Q: The target is acetolactate synthase from an unclassified Rhodobacter, possibly just one domain: MTDQLSNNLLEDATVLPGDGISFLLPSGREVRLMDVVLDVPSPLGRAVRFRFLSTELAQEKPEAAALFTDMEYLCNRYALAKSEEVSPDAEQIVISLSAAPLAFGQASDDIAQYFEAFSRQGQTCEWDAF

The starting binder is a nanobody: QVQLQESGGGLVQAGGSLRLSCAASGSIFSIIGMGWYRQAPGKQRELVAHSYSNGNTYYADSVKGRFTISRDNAKNTVYLQMNSLKPEDTAVYYCNADARLRGGLSGEYWGQGTQVTVSS

Modelled complex:
Amino acid sequence: MTDQLSNNLLEDATVLPGDGISFLLPSGREVRLMDVVLDVPSPLGRAVRFRFLSTELAQEKPEAAALFTDMEYLCNRYALAKSEEVSPDAEQIVISLSAAPLAFGQASDDIAQYFEAFSRQGQTCEWDAF
Amino acid sequence: QVQLQESGGGLVQAGGSLRLSCAASGSIFSIIGMGWYRQAPGKQRELVAHSYSNGNTYYADSVKGRFTISRDNAKNTVYLQMNSLKPEDTAVYYCNADARLRGGLSGEYWGQGTQVTVSS
Repeated sequence: MTDQLSNNLLEDATVLPGDGISFLLPSGREVRLMDVVLDVPSPLGRAVRFRFLSTELAQEKPEAAALFTDMEYLCNRYALAKSEEVSPDAEQIVISLSAAPLAFGQASDDIAQYFEAFSRQGQTCEWDAF
Repeated sequence: QVQLQESGGGLVQAGGSLRLSCAASGSIFSIIGMGWYRQAPGKQRELVAHSYSNGNTYYADSVKGRFTISRDNAKNTVYLQMNSLKPEDTAVYYCNADARLRGGLSGEYWGQGTQVTVSS
């Protein structure tokens, strides 16, 4: 018999801290990992979501191809390996970039949260186009 | 960019029904997926239901059989039909959407929430 009353976070997503991890991206942008959110919806299934802060996005409108390249880099450079460690059963890996600090689920009309979704293809991330 | 607006919340007696709506507006090329989270006082936000881009749906065990998610893609709107409501369903319900934007970017969006209160 499962005791669901022992879980204060019934059916809640698990949020892992970013622990100060930062990257310099191909575009020249610097980003910091805000958090990693486990077991949430994505375009094709359940995902692990790596949410990065890029304050430079608040100051400039990104070009889609450059932002995609940055996200693909983050997926291959970091998120693929980390997802195997913390969420090996995830169906997709989501990379998101936020123009300002936001908690997961926080609404803000003024703050963009861009994302792309990837599937594991061996030891690389394959973009899941939509 | 994109705004999500929830409606349909309110006060209802246990056993009753409500229908939530969430309309997405803005520079949307297409809606990838939409869903509902809820947050009761003092608790973390939890996923209630989701409608994926391929037409598949997800329901939390606590609502399965009572709640139905549906979409109207022409209106960029998601609905949550909530039947057989219980006091435990009392929460703020938040719409969440993933959208492909004009210009090729994708964004994640959240609504401000709508209160559902179920009295005994």

Where do they meet?

A: The binder's CDR3 loop pairs with the target strand from Gln113 to Glu116 and forms salt bridges with target Arg49 and Glu116. CDR1 and CDR2 gather around target Pro41 and Pro43, while the framework covers the target loop at Phe104. Every structure here, like every gain, loss or tie, is computed rather than measured. Residues are numbered sequentially, without an antibody scheme, and each design is compared with the baseline, the best one so far.

Q: Can I order S53Y+G103L without worrying about losing binding?

A: No, binding is predicted to drop. Ser53 in CDR2 hydrogen-bonds to the backbone of target Pro43, and tyrosine trades that bond for packing against target Phe130. Binder position 103 only grazes target Ala64 either way, so the lost bond is a plausible cause.

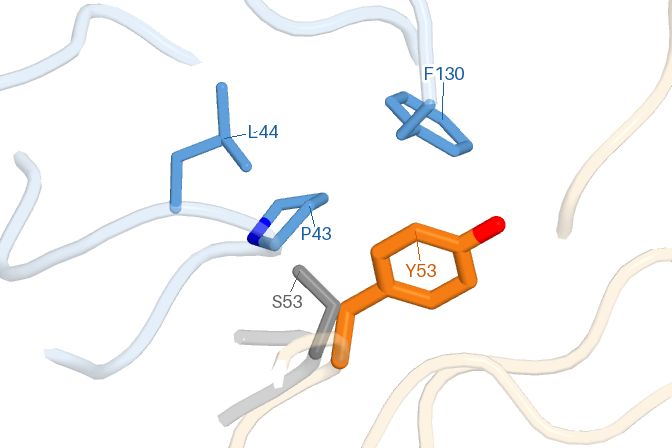
S53Y near target Pro43, Leu44 and Phe130, with the old side chain gray, the new one orange and target residues blue. The close-ups each come from a single predicted structure, whose polar contacts are dashed; the discussion ignores those that don't recur across predictions.

Q: Would Y52F+D98G be considered an affinity-maturing change?

A: No, it sharply erodes predicted affinity. Asp98 in CDR3 forms a salt bridge with target Arg49 and rests against Phe115; glycine does neither. Tyr52 in CDR2 covers target Pro41, Ser42 and Gly45, whereas phenylalanine meets Pro43 in a shifted pose. Either substitution could be responsible.

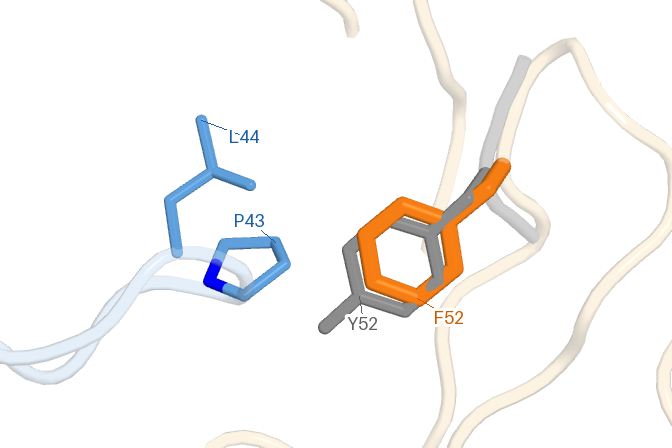
Y52F near target Pro43 and Leu44, with the old binder superimposed on the new pose.

Q: R100Y+G107W: good idea or bad idea for binding?

A: Bad idea; predicted binding falls steeply. Binder Arg100 normally pairs with target Glu116, and Gly107 skims the target's Gln113 to Phe115. This design cannot be placed reliably, so blaming lost charge or tryptophan's bulk is only inference.

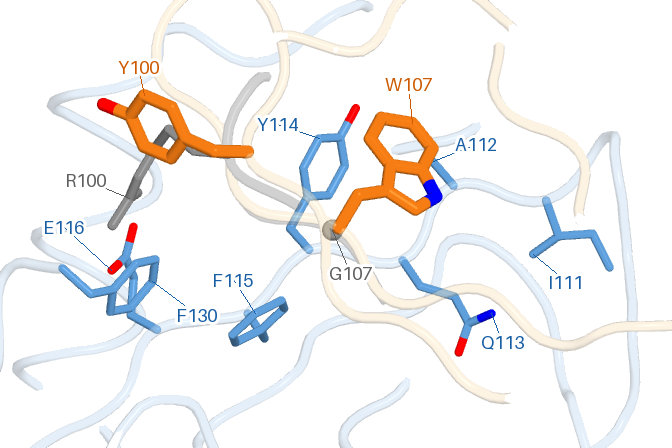
R100Y+G107W beside target Ile111 through Glu116 and Phe130.

Q: After L105I+E108Y, how well does this binder bind?

A: Far less well, by prediction. Binder Ile105 keeps leucine's contacts with target Ala64, Leu67 and Tyr114. Binder Tyr108 retains the backbone bond to target Gln113 and lies against Arg49 and Phe115, but loses the salt bridge to Arg49. Packing may be a poor replacement for that charge, though CDR2 contacts also rearrange.

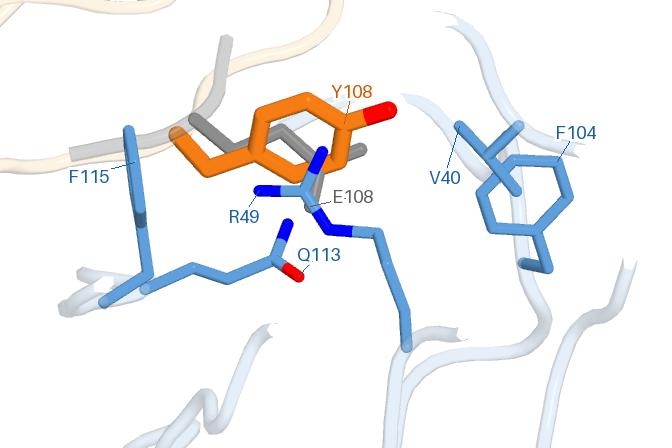
E108Y among target Arg49, Phe104, Gln113 and Phe115.

Q: What's the effect of I32T+L101D on binding?

A: Negative, and strongly so in the prediction. Ile32 in CDR1 spans target Pro43 and Phe130, but the smaller, more polar threonine keeps only Phe130. Binder position 101 swaps a light touch on target Tyr114 for a salt bridge with Lys61, while framework Trp110 loses target Phe104. The new bridge apparently cannot offset the lost packing.

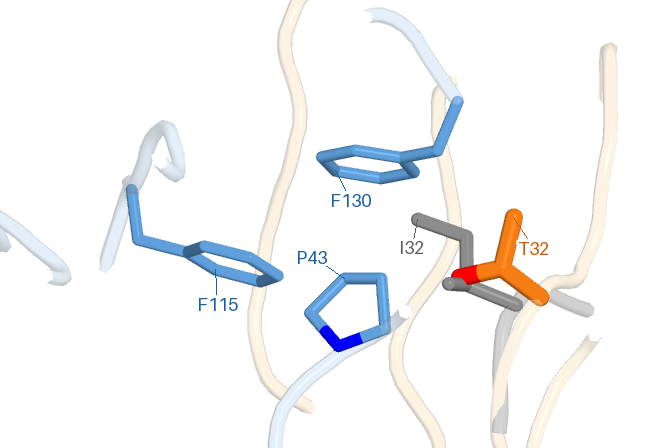
I32T with target Pro43, Phe115 and Phe130.

Q: If we introduce I32F+G103A, should we expect the binder to improve?

A: No, expect a large decline. No dependable pose emerges to explain it. Phenylalanine may be too bulky where binder Ile32 meets target Pro43 and Phe130, though alanine could also disturb CDR3 near target Ala64.

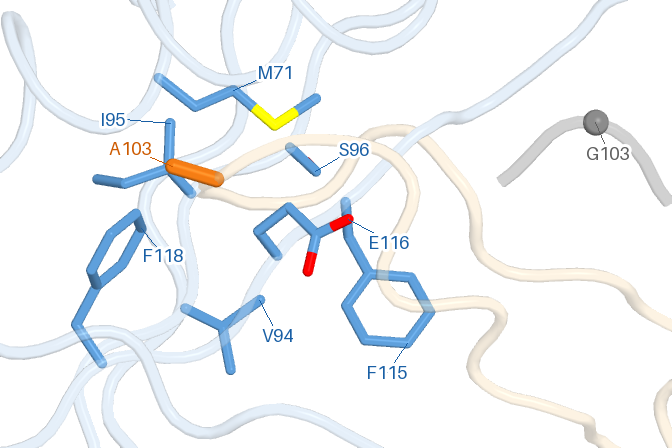
G103A superimposed on the earlier design's pose, with target residues including Met71, Ser96, Phe115 and Glu116.

Q: Can I order G103K+S106P without risking binding?

A: No, binding is expected to drop severely. Binder Ser106 makes a backbone-to-backbone hydrogen bond with target Phe115. Proline restricts the backbone and lacks an amide hydrogen, so it could disrupt that pairing. The pose is too uncertain to confirm this or to show what lysine does.

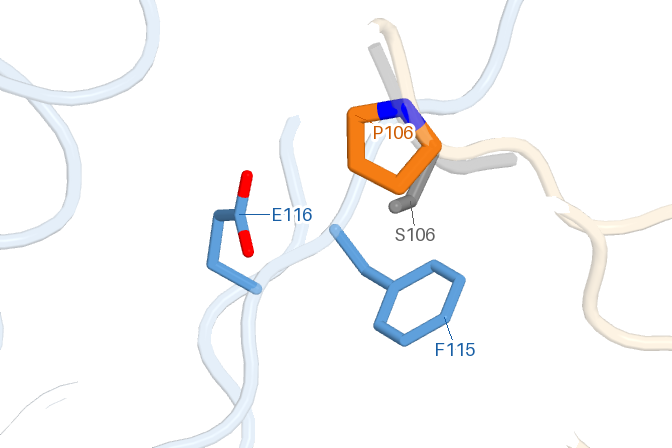
S106P beside target Phe115 and Glu116.

Q: Would A99V+G103N count as affinity maturation?

A: Yes, predicted affinity improves, and this becomes the baseline. Binder Val99 brushes target Phe115, where alanine has no steady contact, and Asn103 grazes target Ala64 just as glycine does. These contacts hardly explain the gain; the pair might steady the shape of CDR3.

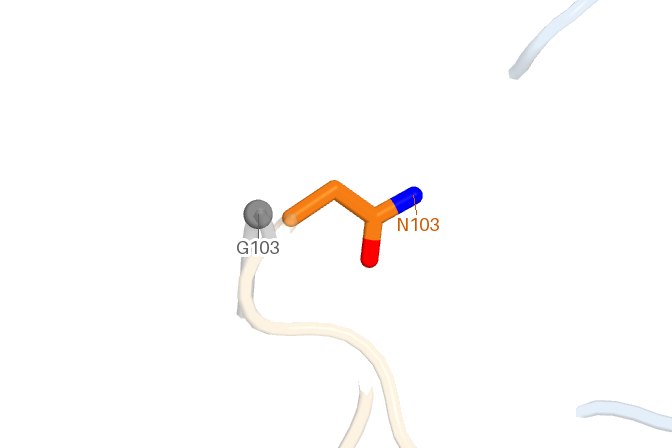
G103N, with no target residue near enough to draw.

Q: Y52N+S106R: good idea or bad?

A: Bad idea; modelled binding drops. Binder Arg106 preserves serine's backbone bond and packing with target Phe115. Binder Asn52 gives up tyrosine's contacts with target Pro41 and Gly45 and scarcely reaches Pro43. The pose moves and framework packing on target Pro41, Phe104 and Gly105 is reduced, suggesting a poorer overall fit.

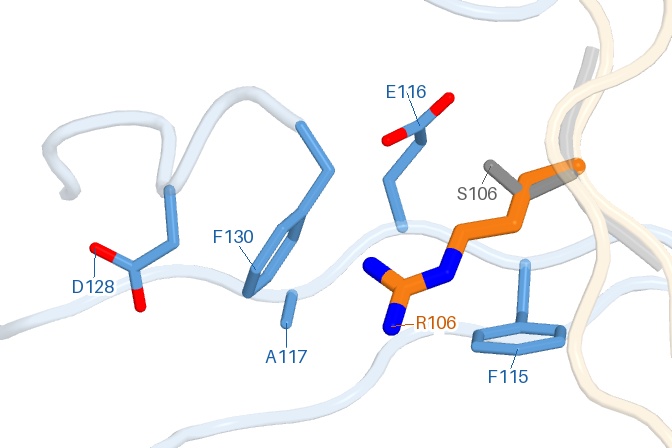
S106R near target Phe115, Glu116, Asp128 and Phe130.

Q: After L101F+E108K, how well does it bind?

A: Less well, according to the prediction. Binder position 101 stays marginal to target Tyr114. Binder Lys108 keeps the backbone bond to target Gln113 but puts a positive charge beside Arg49, and the bridge from binder Asp98 disappears too. Repulsion in place of attraction is a likely contributor.

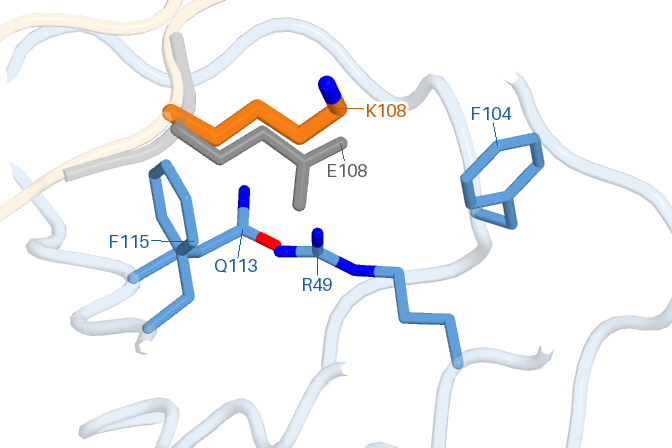
E108K with target Arg49, Phe104, Gln113 and Phe115.

Q: What's the effect of D98L+N103G?

A: Negative, as computed. Binder Leu98 still lies against target Phe115 but cannot form a salt bridge with Arg49. Binder position 103 returns to glycine, with the same faint contact to target Ala64. The lost charge, the reversion or both may matter.

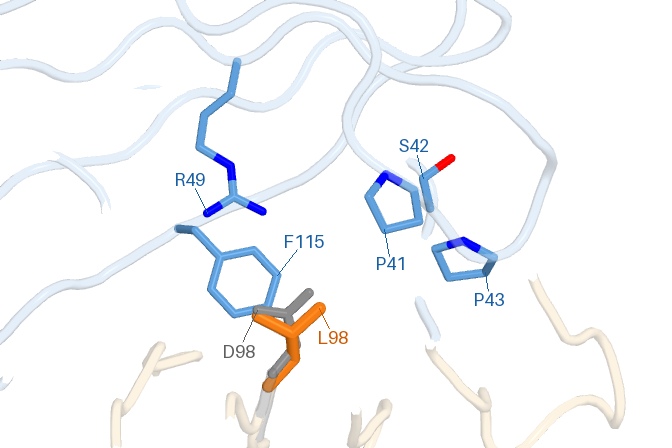
D98L near target Pro41, Pro43, Arg49 and Phe115.

Q: If we introduce I32F+L105D, should we expect improvement?

A: No, expect a steep decline. Aspartate would bring charge into the greasy patch of target Ala64, Leu67 and Tyr114 that binder Leu105 occupies, and binder Phe32 may again crowd its site. Without a trustworthy pose, both remain guesses.

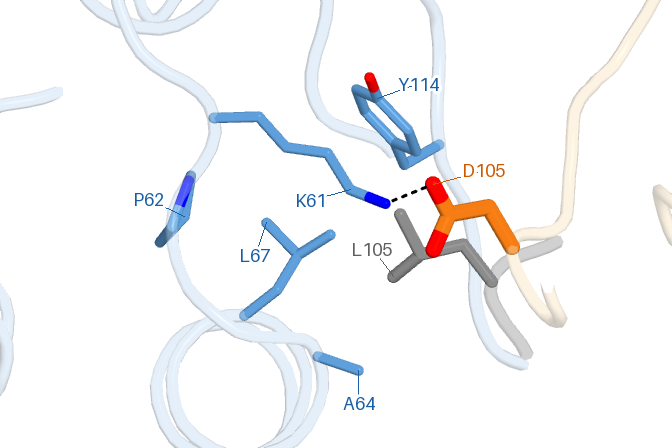
L105D among target Lys61, Pro62, Ala64, Leu67 and Tyr114.

Q: Can I order L105Q+G107L without worrying about binding?

A: Yes, binding is predicted to hold steady, though the baseline stays unchanged. Binder Gln105 loses target Leu67, keeps Ala64 and Tyr114, and hydrogen-bonds to the backbone of Pro62. Binder Leu107 settles against target Ala112 and Tyr114, where glycine only skims the strand. These gains may balance the losses, which include binder Asp98's salt bridge.

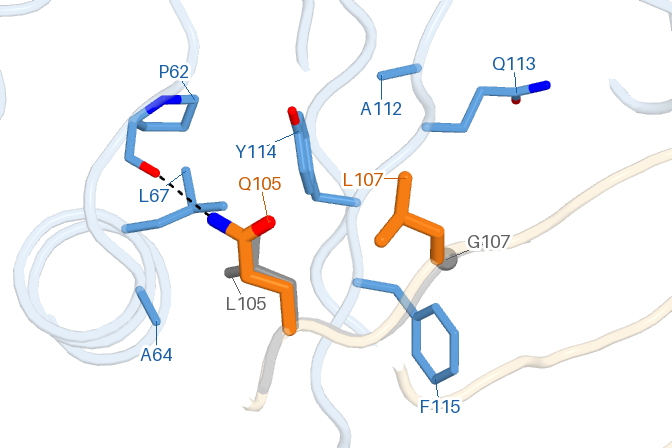
L105Q+G107L with target Pro62, Ala64, Leu67, Ala112 and Tyr114.

Q: Would Y52E+R100G be an affinity-maturing change?

A: No, computed affinity erodes badly. The binder loses Tyr52's packing on target Pro41 and Gly45, along with Arg100's bridge to target Glu116 and contact with Phe130. Neither replacement finds a lasting partner, and the pose shifts, perhaps because separate footholds vanish together.

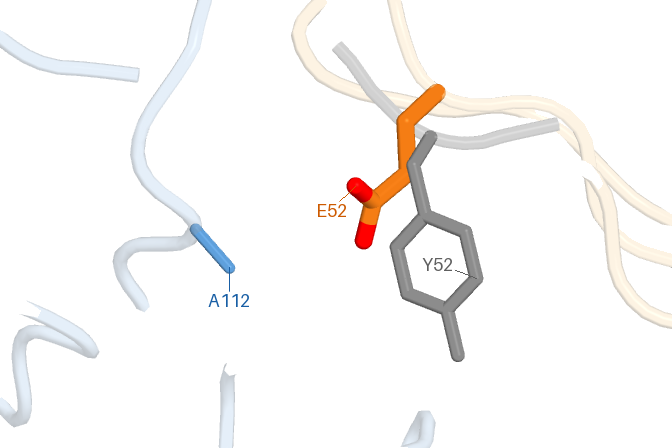
Y52E with target Ala112, the old binder superimposed on the new pose.

Q: D98V+V99L: good idea or bad for binding?

A: Bad idea; predicted binding plunges. Valine removes the charge that pairs with target Arg49, and leucine enlarges the neighboring side chain near target Phe115. Either might unsettle CDR3, but the new contacts cannot be determined with confidence.

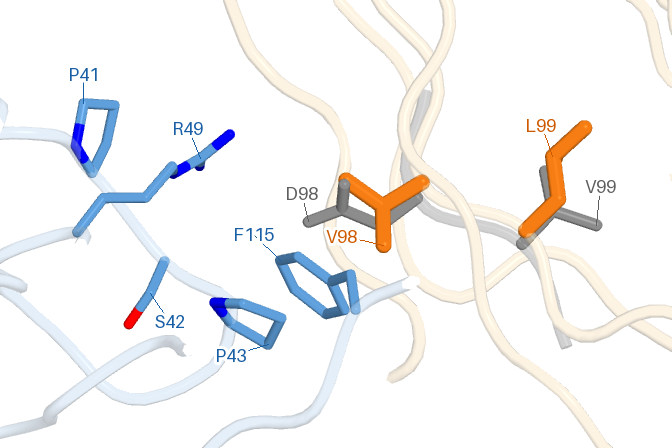
D98V+V99L near target Pro41, Pro43, Arg49 and Phe115.

Q: After N56V+T57I, how well does it bind?

A: Better, by prediction, so both CDR2 substitutions join the baseline. Neither original residue has a steady target contact. Binder Val56 now brushes target Ser42 and Pro43, Ile57 still has no partner, and binder Leu101 closes onto target Tyr114. With so little direct contact, the benefit may be indirect.

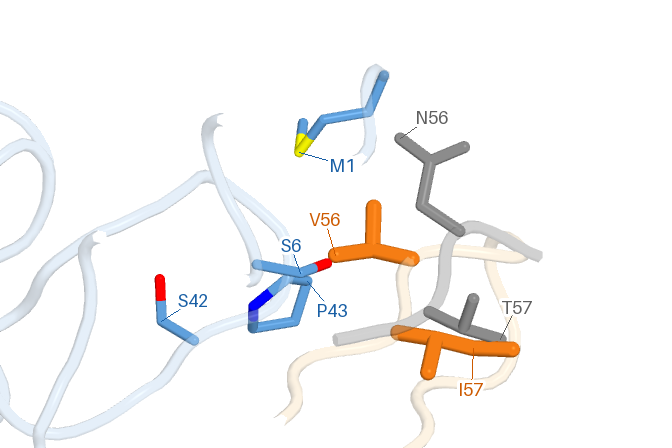
N56V+T57I with target Met1, Ser6, Ser42 and Pro43.

Q: What's the effect of Y52T+G104N?

A: Positive, as modelled, and this becomes the baseline. Going in, binder Tyr52 covers target Pro41 through Pro43 and hydrogen-bonds to the backbones of Pro41 and Ser42. Threonine keeps only Pro43, while binder Ile32 gains packing on target Pro43 and Phe115. Binder position 104 grazes target Ala64 before and after. Other CDR3 contacts are lost, so the contacts offer no clear explanation.

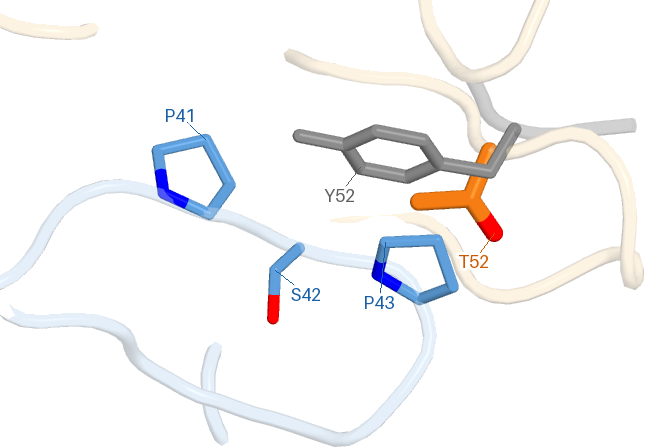
Y52T beside target Pro41, Ser42 and Pro43.

Q: If we introduce T52V+R100V, should we expect the binder to improve?

A: No, expect a large decline. Binder Val52 meets target Pro43 as threonine does, but Val100 loses the bridge to target Glu116 and only brushes Phe130. That bridge is the likelier cause, although threonine's hydroxyl goes too, as does binder Asn54's packing on target Pro43.

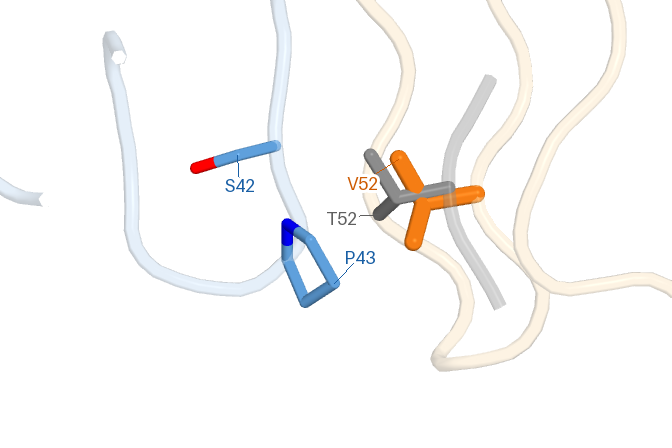
T52V beside target Ser42 and Pro43.

Q: Which design is best overall?

A: The one carrying Y52T+N56V+T57I+A99V+G103N+G104N. It is predicted to bind far better than the start, with a confidently modelled interface.

Its sequence is: QVQLQESGGGLVQAGGSLRLSCAASGSIFSIIGMGWYRQAPGKQRELVAHSTSNGVIYYADSVKGRFTISRDNAKNTVYLQMNSLKPEDTAVYYCNADVRLRNNLSGEYWGQGTQVTVSS

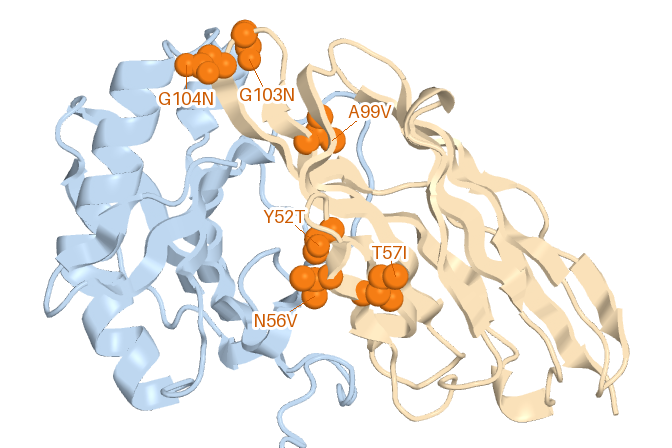
The whole final complex, with the target pale blue, the binder pale orange and side chains that differ from the start as orange spheres.

Q: What does this target want from a binder?

A: Substitutions come in pairs here, so lessons about single positions are inferences. The predictions favor matched charges: binder Asp98 and Glu108 facing target Arg49, and binder Arg100 facing target Glu116. Every design replacing one of these fares worse. They also favor keeping the backbone pairing of binder Ser106 and Glu108 with target Phe115 and Gln113.

Around that core, they favor isoleucine at binder position 32, against target Pro43, Phe115 and Phe130, and an uncharged side chain at 105, either leucine or, alongside Leu107, glutamine. Framework Tyr37 and Trp110 supply aromatic cover for target Phe104. Binder position 52 need not be aromatic, since threonine serves in the best design, where binder Tyr58 contacts target Pro41 and Ser42.

The predicted gains mostly involve the fringe of the interface, with branched hydrophobic residues at binder positions 56, 57 and 99 and asparagines at 103 and 104. The predictions argue against removing the paired charges, and against phenylalanine or threonine at 32, aspartate at 105 and proline at 106.